Target, globin CTT-Y from the midge Chironomus thummi piger: TPCDDFKIMQEAWNTMKNEEVEILYTVFKAYPDIQAKFPQFVGKDLETIKGTAEFAVHATRIVSFMTEVISLLGNPDNLPAIMSLLSKLGKDHKGRGITVKQFDEFHEAFHNFLHTHSVWNDNVDAAWHCNEKEIRKVINANLE

Starting design, an 85-residue minibinder: NNGDGGGDEAFQQRLSFMRWAIPRLMRAYREARRRRRRNGGEEDEEDERRTLSSIYQMIQMMAEQSPEAGARAMAELQAFMAAAQ

In silico complex, binder last:
């Protein structure tokens, strides 16, 4: 099924994962309320912070986590590890007052970024959507 | 709504992921066991052991949320293992 096409999804992601700054920029540009949740970036001009080392460090951290989860997909032996990582992500963000709304906004902005790349075709997108749906169940459950 | 609120929904979402994961782990286990019985190498034995361990981990996580769901999943695994012998 499309949900099991892990290799094409992982290969497409590998071509885009080095665009960390552009990914975070796209998210903040689309959703300033997400930017407002970062104490070091709240209230600051996005165009100015985009070029800073601190922005790059945070962008890299976010994309590295996404890369870890994507790389674990496709081997069923990794499913308990995926559950543990996503449960921790949800609990950590709940502690910061982040809600399902911000995760929905991030998903939408991230999805729009992916579609600017021709390697992220309909087959890749279908595989991601199926898996993201299951991943979000764990995250959302830990956000309450 | 029947008054189950957000608590019941979160509980069902956690179980939903685990119920989605178990069949995938079971398929991997069947394939690993088939390879081990055909080939018998150290790598194939390790693959089977690892997948079985992952199934036990998922069942344990499930049992923490619902002892009844965990028990049903464990019984299903045990029946599979007994039938395959």
């Amino acid at each position: 099924t499309p949900c099991d096409d892990f290799k094409i999804m992982q290969e497409a992601w590998n071509t885009m994962k080095n665009e960390e700054v552009e990914i975070l920029y796209t998210v903040f540009k689309a959703y300033p309320d997400i930017q407002a949740k970062f104490p070091q970036f709240v209230g600051k001009d996005l165009e100015t912070i985009k070029g800073t080392a601190e922005f790059a460090v945070h962008a890299t951290r976010i994309v590295s986590f996404m890369t870890e989860v994507i790389s674990l997909l496709g081997n069923p032996d990794n499913l308990p590890a995926i559950m543990s990582l996503l449960s921790k992500l949800g609990k950590d963000h709940k502690g910061r007052g982040i809600t399902v709304k911000q995760f929905d906004e991030f998903h939408e902005a991230f999805h729009n970024f992916l579609h600017t790349h021709s390697v992220w075709n309909d087959n890749v997108d279908a595989a991601w959507h199926c898996n993201e749906k299951e991943i979000r169940k764990v995250i959302n459950a830990n956000l309450e | 709504n029947n008054g189950d609120g957000g608590g019941d929904e979160a509980f069902q979402q956690r179980l939903s992921f685990m119920r989605w994961a178990i069949p995938r782990l079971m398929r991997a286990y069947r394939e690993a066991r088939r390879r081990r019985r055909r080939n018998g190498g150290e790598e194939d034995e390790e693959d089977e052991r690892r997948t079985l361990s992952s199934i036990y981990q998922m069942i344990q996580m499930m049992a923490e949320q619902s002892p009844e769901a965990g028990a049903r999943a464990m019984a299903e695994l045990q029946a599979f293992m007994a039938a395959a012998q």

The site has two helical stretches. The binder's first helix lies against target Glu134, Lys137, Val138 and Ala141, and shares with the second helix a patch formed by target Pro76, Asp77, Leu79, Pro80 and Met83. All structures are computed, and each edit's effect is inferred from the predicted interface rather than measured. Each candidate is made from the best design so far, the parent sequence.

The first candidate has glutamate in place of Ser16, which hydrogen-bonds to target Lys137 and rests against it. The predicted effect on binding is unfavorable. No reliable pose emerges, so new contacts can't be read. Glutamate could pair with lysine in principle, but may be too long for this spot.

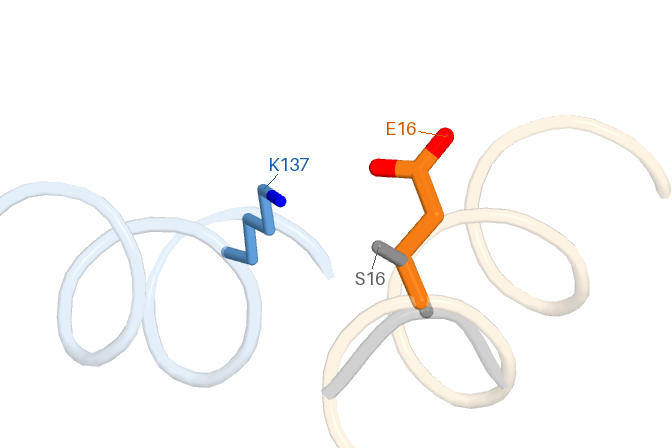
Glutamate in place of Ser16 near target Lys137, with the old side chain gray, the new one orange and target residues blue. Only one of the repeated predictions is pictured each time, with dashes for its possible hydrogen bonds; the description keeps to bonds found in a majority of the models.

Next is valine in place of Met61, a second-helix residue lying against target Pro80 and Met83. Judged against the parent sequence, the modelled hold is looser. The binder's placement becomes uncertain; short, branched valine probably can't match methionine's reach.

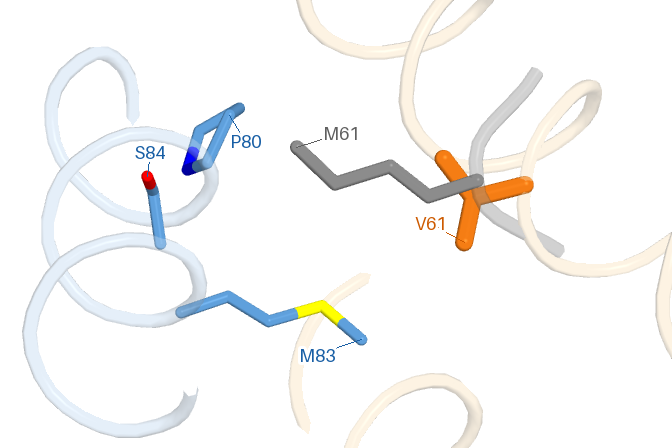
Valine in place of Met61, with target Pro80, Met83 and Ser84.

Valine in place of Thr51 changes a second-helix residue that hydrogen-bonds to target Asp77. This binder is predicted to underperform the parent sequence, and has no dependable pose. Valine keeps threonine's shape but lacks its hydroxyl, which suggests the hydrogen bond matters.

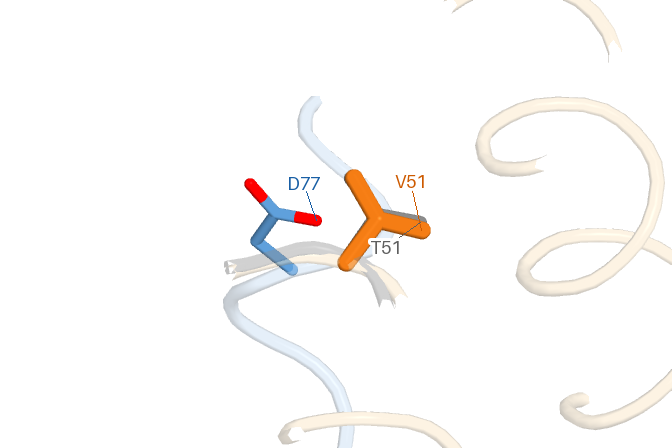
Valine in place of Thr51, with target Asp77.

One candidate combines arginine in place of Gln12, alanine in place of Glu31, glutamate in place of Gln65 and leucine in place of Ala84. None of the old residues steadily touches the target. Computed binding is weakened relative to the parent sequence. The complex is poorly defined, and this candidate alone can't assign blame.

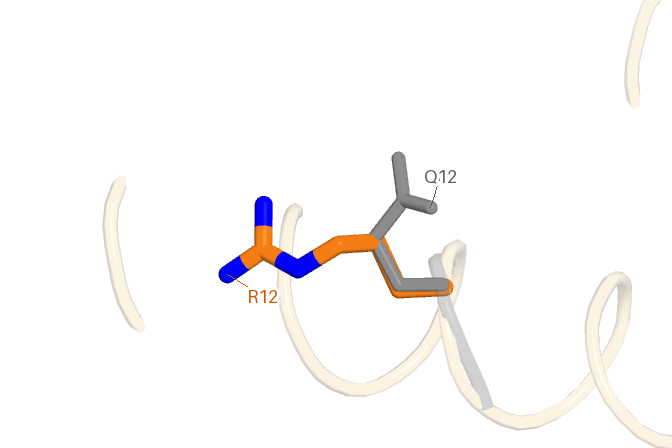
Arginine in place of Gln12, with no target residue close enough to draw.

Alanine in place of Ser54 alters a second-helix residue that touches target Asp77 and Pro80 and hydrogen-bonds to the Asp77 backbone. In the prediction, it seems to favor complex formation, and it is carried forward. Alanine keeps both packing contacts without the hydrogen bond. Its preference for helices and lower cost of burial plausibly outweigh that loss.

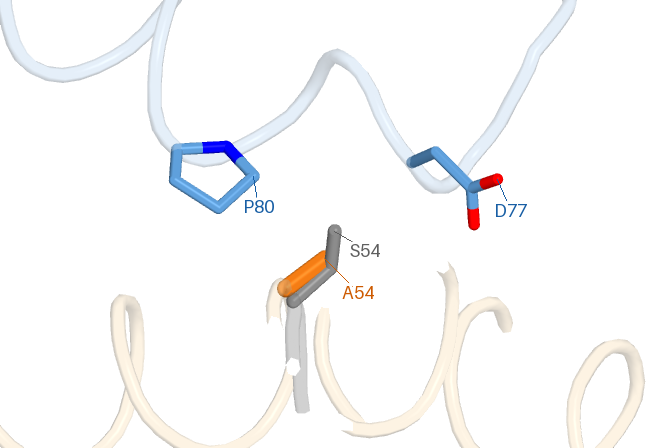
Alanine in place of Ser54, with target Asp77 and Pro80.

Now leucine in place of Ala84 comes alone, at a loop position with no steady target contact. The call on predicted binding is unfavorable, with no trustworthy pose. This edit may have contributed to the earlier combination's result, though contacts don't explain why.

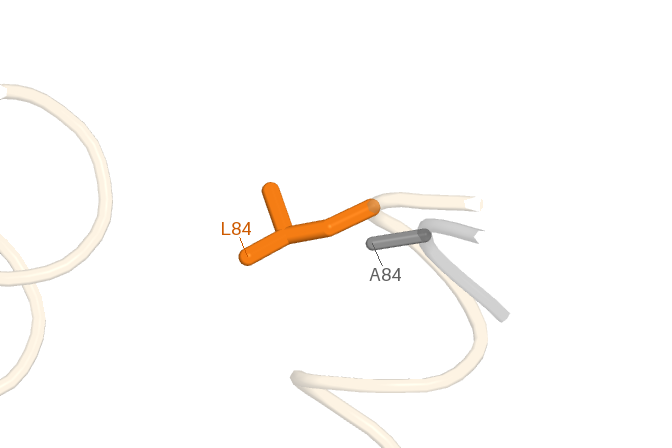
Leucine in place of Ala84, with no target residue close enough to draw.

Alanine in place of Ser16 revisits the hydrogen-bond partner of target Lys137. The modelled hold is far looser than the parent sequence's, and the binder finds no clear placement. With both alanine and glutamate losing, the position seems to need serine's small size and hydroxyl together.

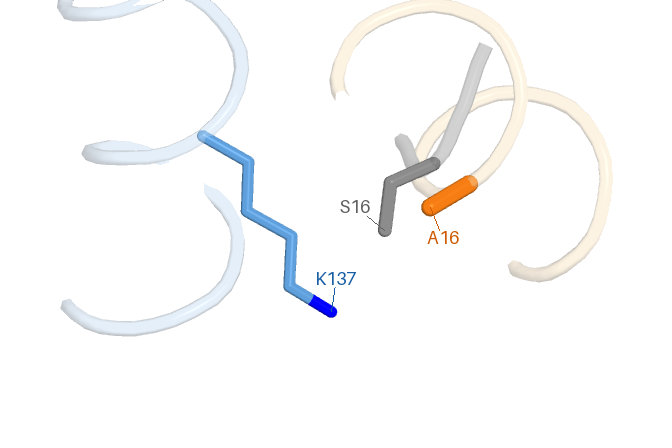
Alanine in place of Ser16, with target Lys137.

Leucine in place of Arg14 changes a first-helix residue that leans on target Ala141 and hydrogen-bonds to its backbone. The binder is predicted to outperform the parent sequence, so the edit stays. Leucine still touches Ala141, and binder Phe17 gains target Ile135 and Lys137. Meanwhile, binder Ala21 loses target Leu79, and binder Glu9 nears the like-charged target Glu144. A nonpolar side chain probably suits this hydrophobic edge well enough to cover those costs.

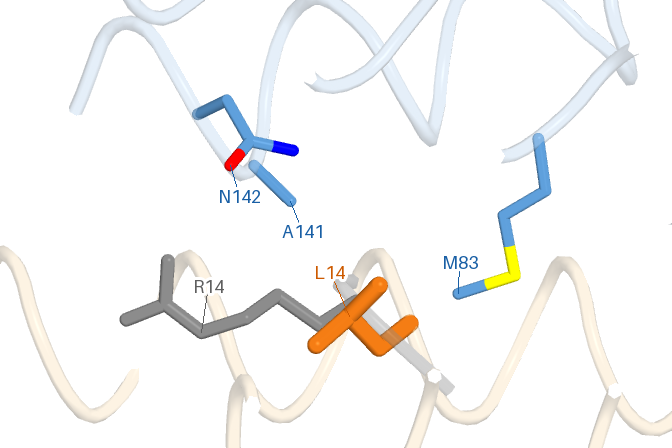
Leucine in place of Arg14, with target Met83, Ala141 and Asn142.

Next door comes threonine in place of Gln13, which lies against target Lys137 and Ala141. Computed binding is greatly weakened, leaving no reliable pose. Threonine is shorter and less comfortable in a helix, and either could be responsible.

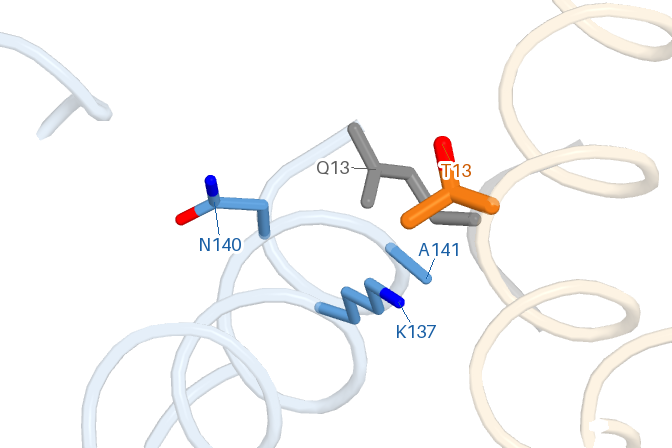
Threonine in place of Gln13, with target Lys137, Asn140 and Ala141.

Valine in place of Gln57 changes a second-helix contact with target Pro80. Relative to the parent sequence, it seems to disfavor the modelled complex. Valine still touches Pro80, and binder Glu9 no longer sits near target Glu144, so the contacts don't explain the loss. Valine's low helix propensity might.

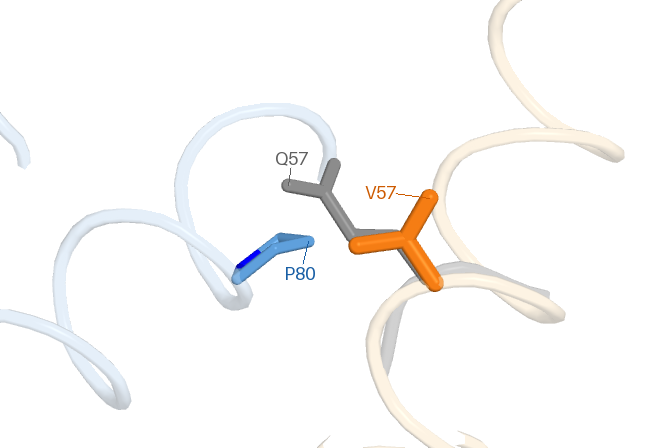
Valine in place of Gln57, with target Pro80.

Methionine in place of Leu15 edits a first-helix position with no steady target contact. The predicted effect on binding is strongly favorable, and this becomes the parent sequence. Methionine makes no steady contact either, but the interface shifts. Binder Leu14 gains target Val138, binder Ala21 regains target Leu79, and binder Arg24 hydrogen-bonds to target Thr1. Binder Leu25 and Met61 lose target Leu79 and Ser84, respectively. The benefit is presumably indirect, perhaps through how the helix sits.

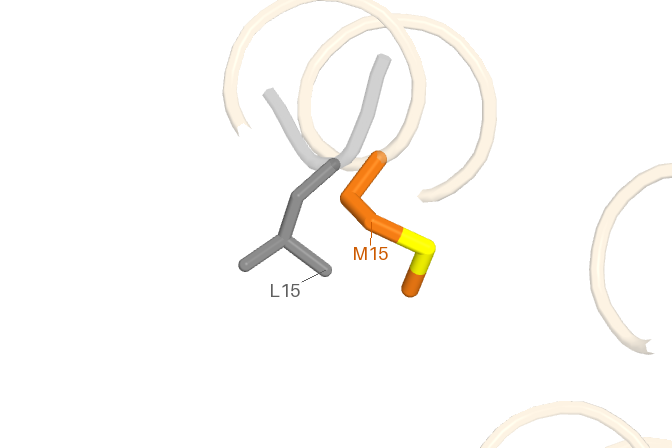
Methionine in place of Leu15, with no target residue close enough to draw.

Leucine in place of Arg37 comes late in the first helix, where arginine has no lasting target contact. The modelled hold is neither firmer nor looser, and the parent sequence stands. Leucine also stays off the target, and binder Phe17 loses target Lys137 at no apparent cost.

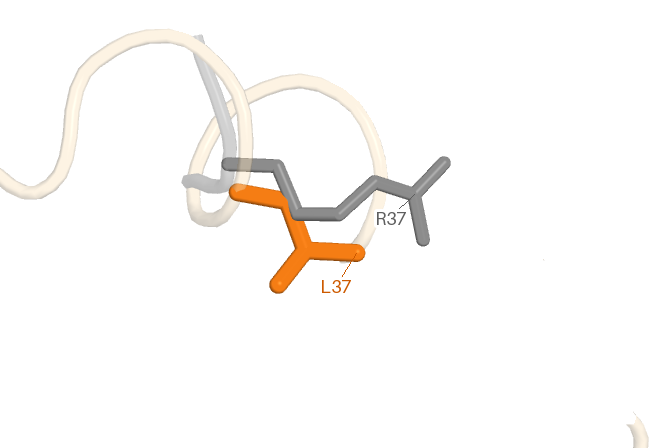
Leucine in place of Arg37, with no target residue close enough to draw.

Another candidate has serine in place of Pro23, lysine in place of Ala32, glutamine in place of Glu46 and asparagine in place of Gln85. None of the old residues has a steady target contact. The binder is predicted to outperform the parent sequence, and all four edits are kept.

Only Lys32 among them reaches the target, forming a salt bridge with Asp77. Binder Arg50 loses its own bridge to that aspartate, and the like-charged binder Asp47 comes close to it. Binder Arg24 trades target Thr1 for packing against Leu79 and a hydrogen bond to Asn131, while binder Phe17 loses target Lys137. The new bridge could help, as could removing a mid-helix proline, but no edit is isolated.

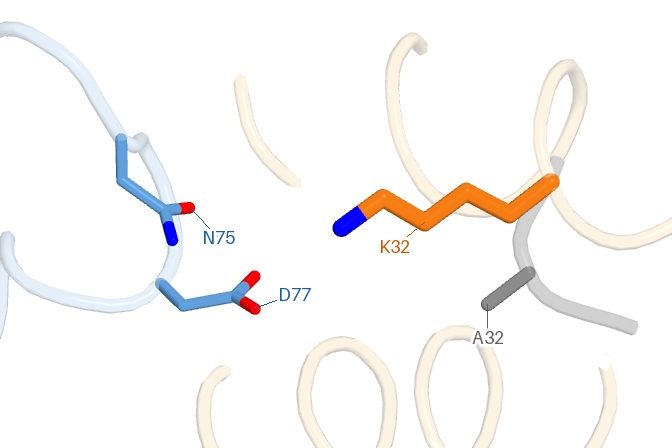
Lysine in place of Ala32, with target Asn75 and Asp77.

Arginine in place of Thr51 again replaces the hydroxyl that bonds to target Asp77. Computed binding is weakened relative to the parent sequence. Arginine bridges to Asp77 and hydrogen-bonds to target Asn75, and binder Arg24 bonds to the backbone of target Leu73. Binder Asp47 is no longer near Asp77, but the bridge from binder Lys32 goes too. Taken with valine's result, this suggests a compact hydrogen-bond donor fits best.

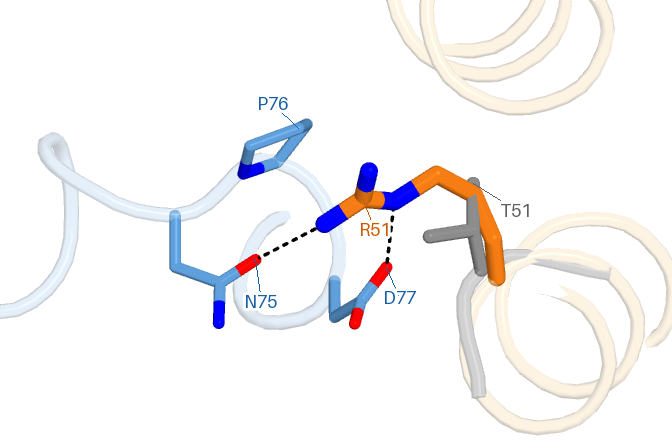
Arginine in place of Thr51, with target Asn75, Pro76 and Asp77.

Histidine in place of Arg50 changes a residue that now only grazes target Asp77. In the prediction, it seems to leave complex formation unaffected, and it isn't kept. Histidine's contact is just as marginal, so the position probably contributes little by now.

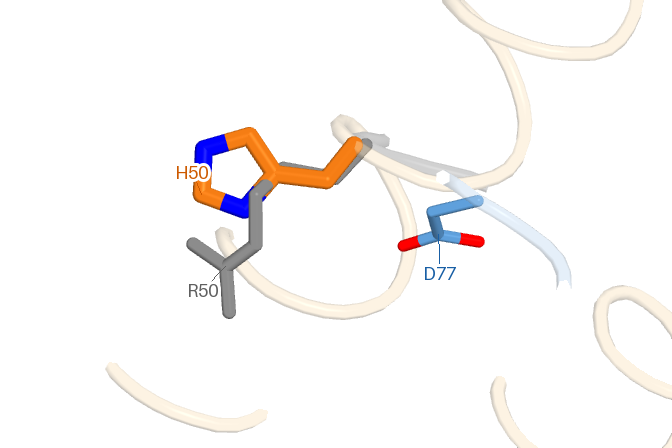
Histidine in place of Arg50, with target Asp77.

Tryptophan in place of Arg24 replaces a residue that salt-bridges to target Asp4, lies against Leu79 and hydrogen-bonds to Asn131. The call on predicted binding is unfavorable. The ring meets target Phe6, Pro76 and Leu79, but both polar links vanish, as does binder Arg27's bridge to Asp4. Binder Trp20 loses target Cys3, and binder Phe17 swaps target Ile135 for Lys137. Extra nonpolar contact apparently can't replace the polar network.

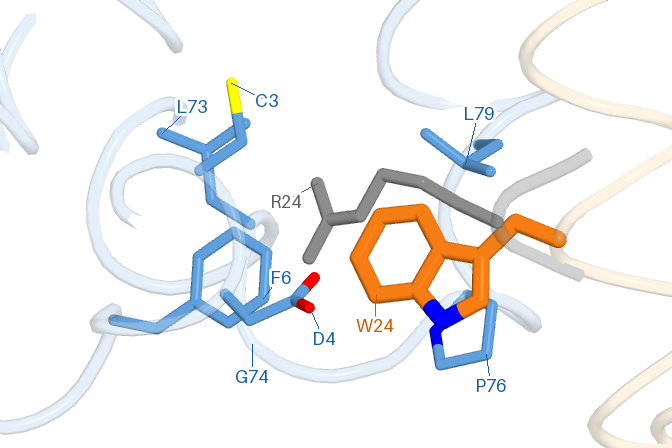
Tryptophan in place of Arg24, with target residues including Asp4, Phe6, Pro76 and Leu79.

The best design overall carries Leu14, Met15, Ser23, Lys32, Gln46, Ala54 and Asn85. Its interface is modelled with confidence, and it is predicted to bind far better than the start.

Final sequence: NNGDGGGDEAFQQLMSFMRWAISRLMRAYREKRRRRRRNGGEEDEQDERRTLSAIYQMIQMMAEQSPEAGARAMAELQAFMAAAN

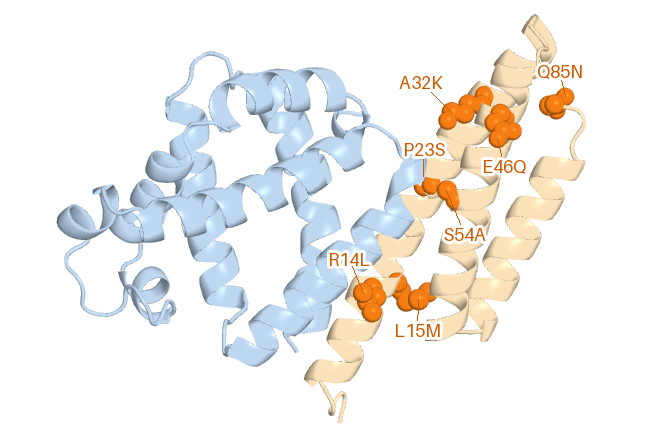
The whole final complex, with the target pale blue, the binder pale orange and side chains that differ from the start as orange spheres.

For this target, the predictions favor a nonpolar core with specific polar contacts around it. Binder Phe17, Met18, Trp20, Ala21, Leu25, Met58 and Met61 cover target Pro76, Leu79, Pro80, Met83 and Val138, though only Met61 is tested here. Leucine at binder position 14 and alanine at 54 are preferred even at the price of a hydrogen bond, and methionine at 15 seems to help indirectly.

Around the rim, the predictions favor small hydroxyl side chains at binder positions 16 and 51, facing target Lys137 and Asp77, glutamines at 13 and 57, and arginine at 24 for target Asp4 and Asn131. Lysine at 32 may help too, though it arrives with other edits. They argue against the beta-branched replacements tried at 13, 57 and 61, leucine at 84, losing either hydroxyl, and trading Arg24's polar contacts for aromatic bulk.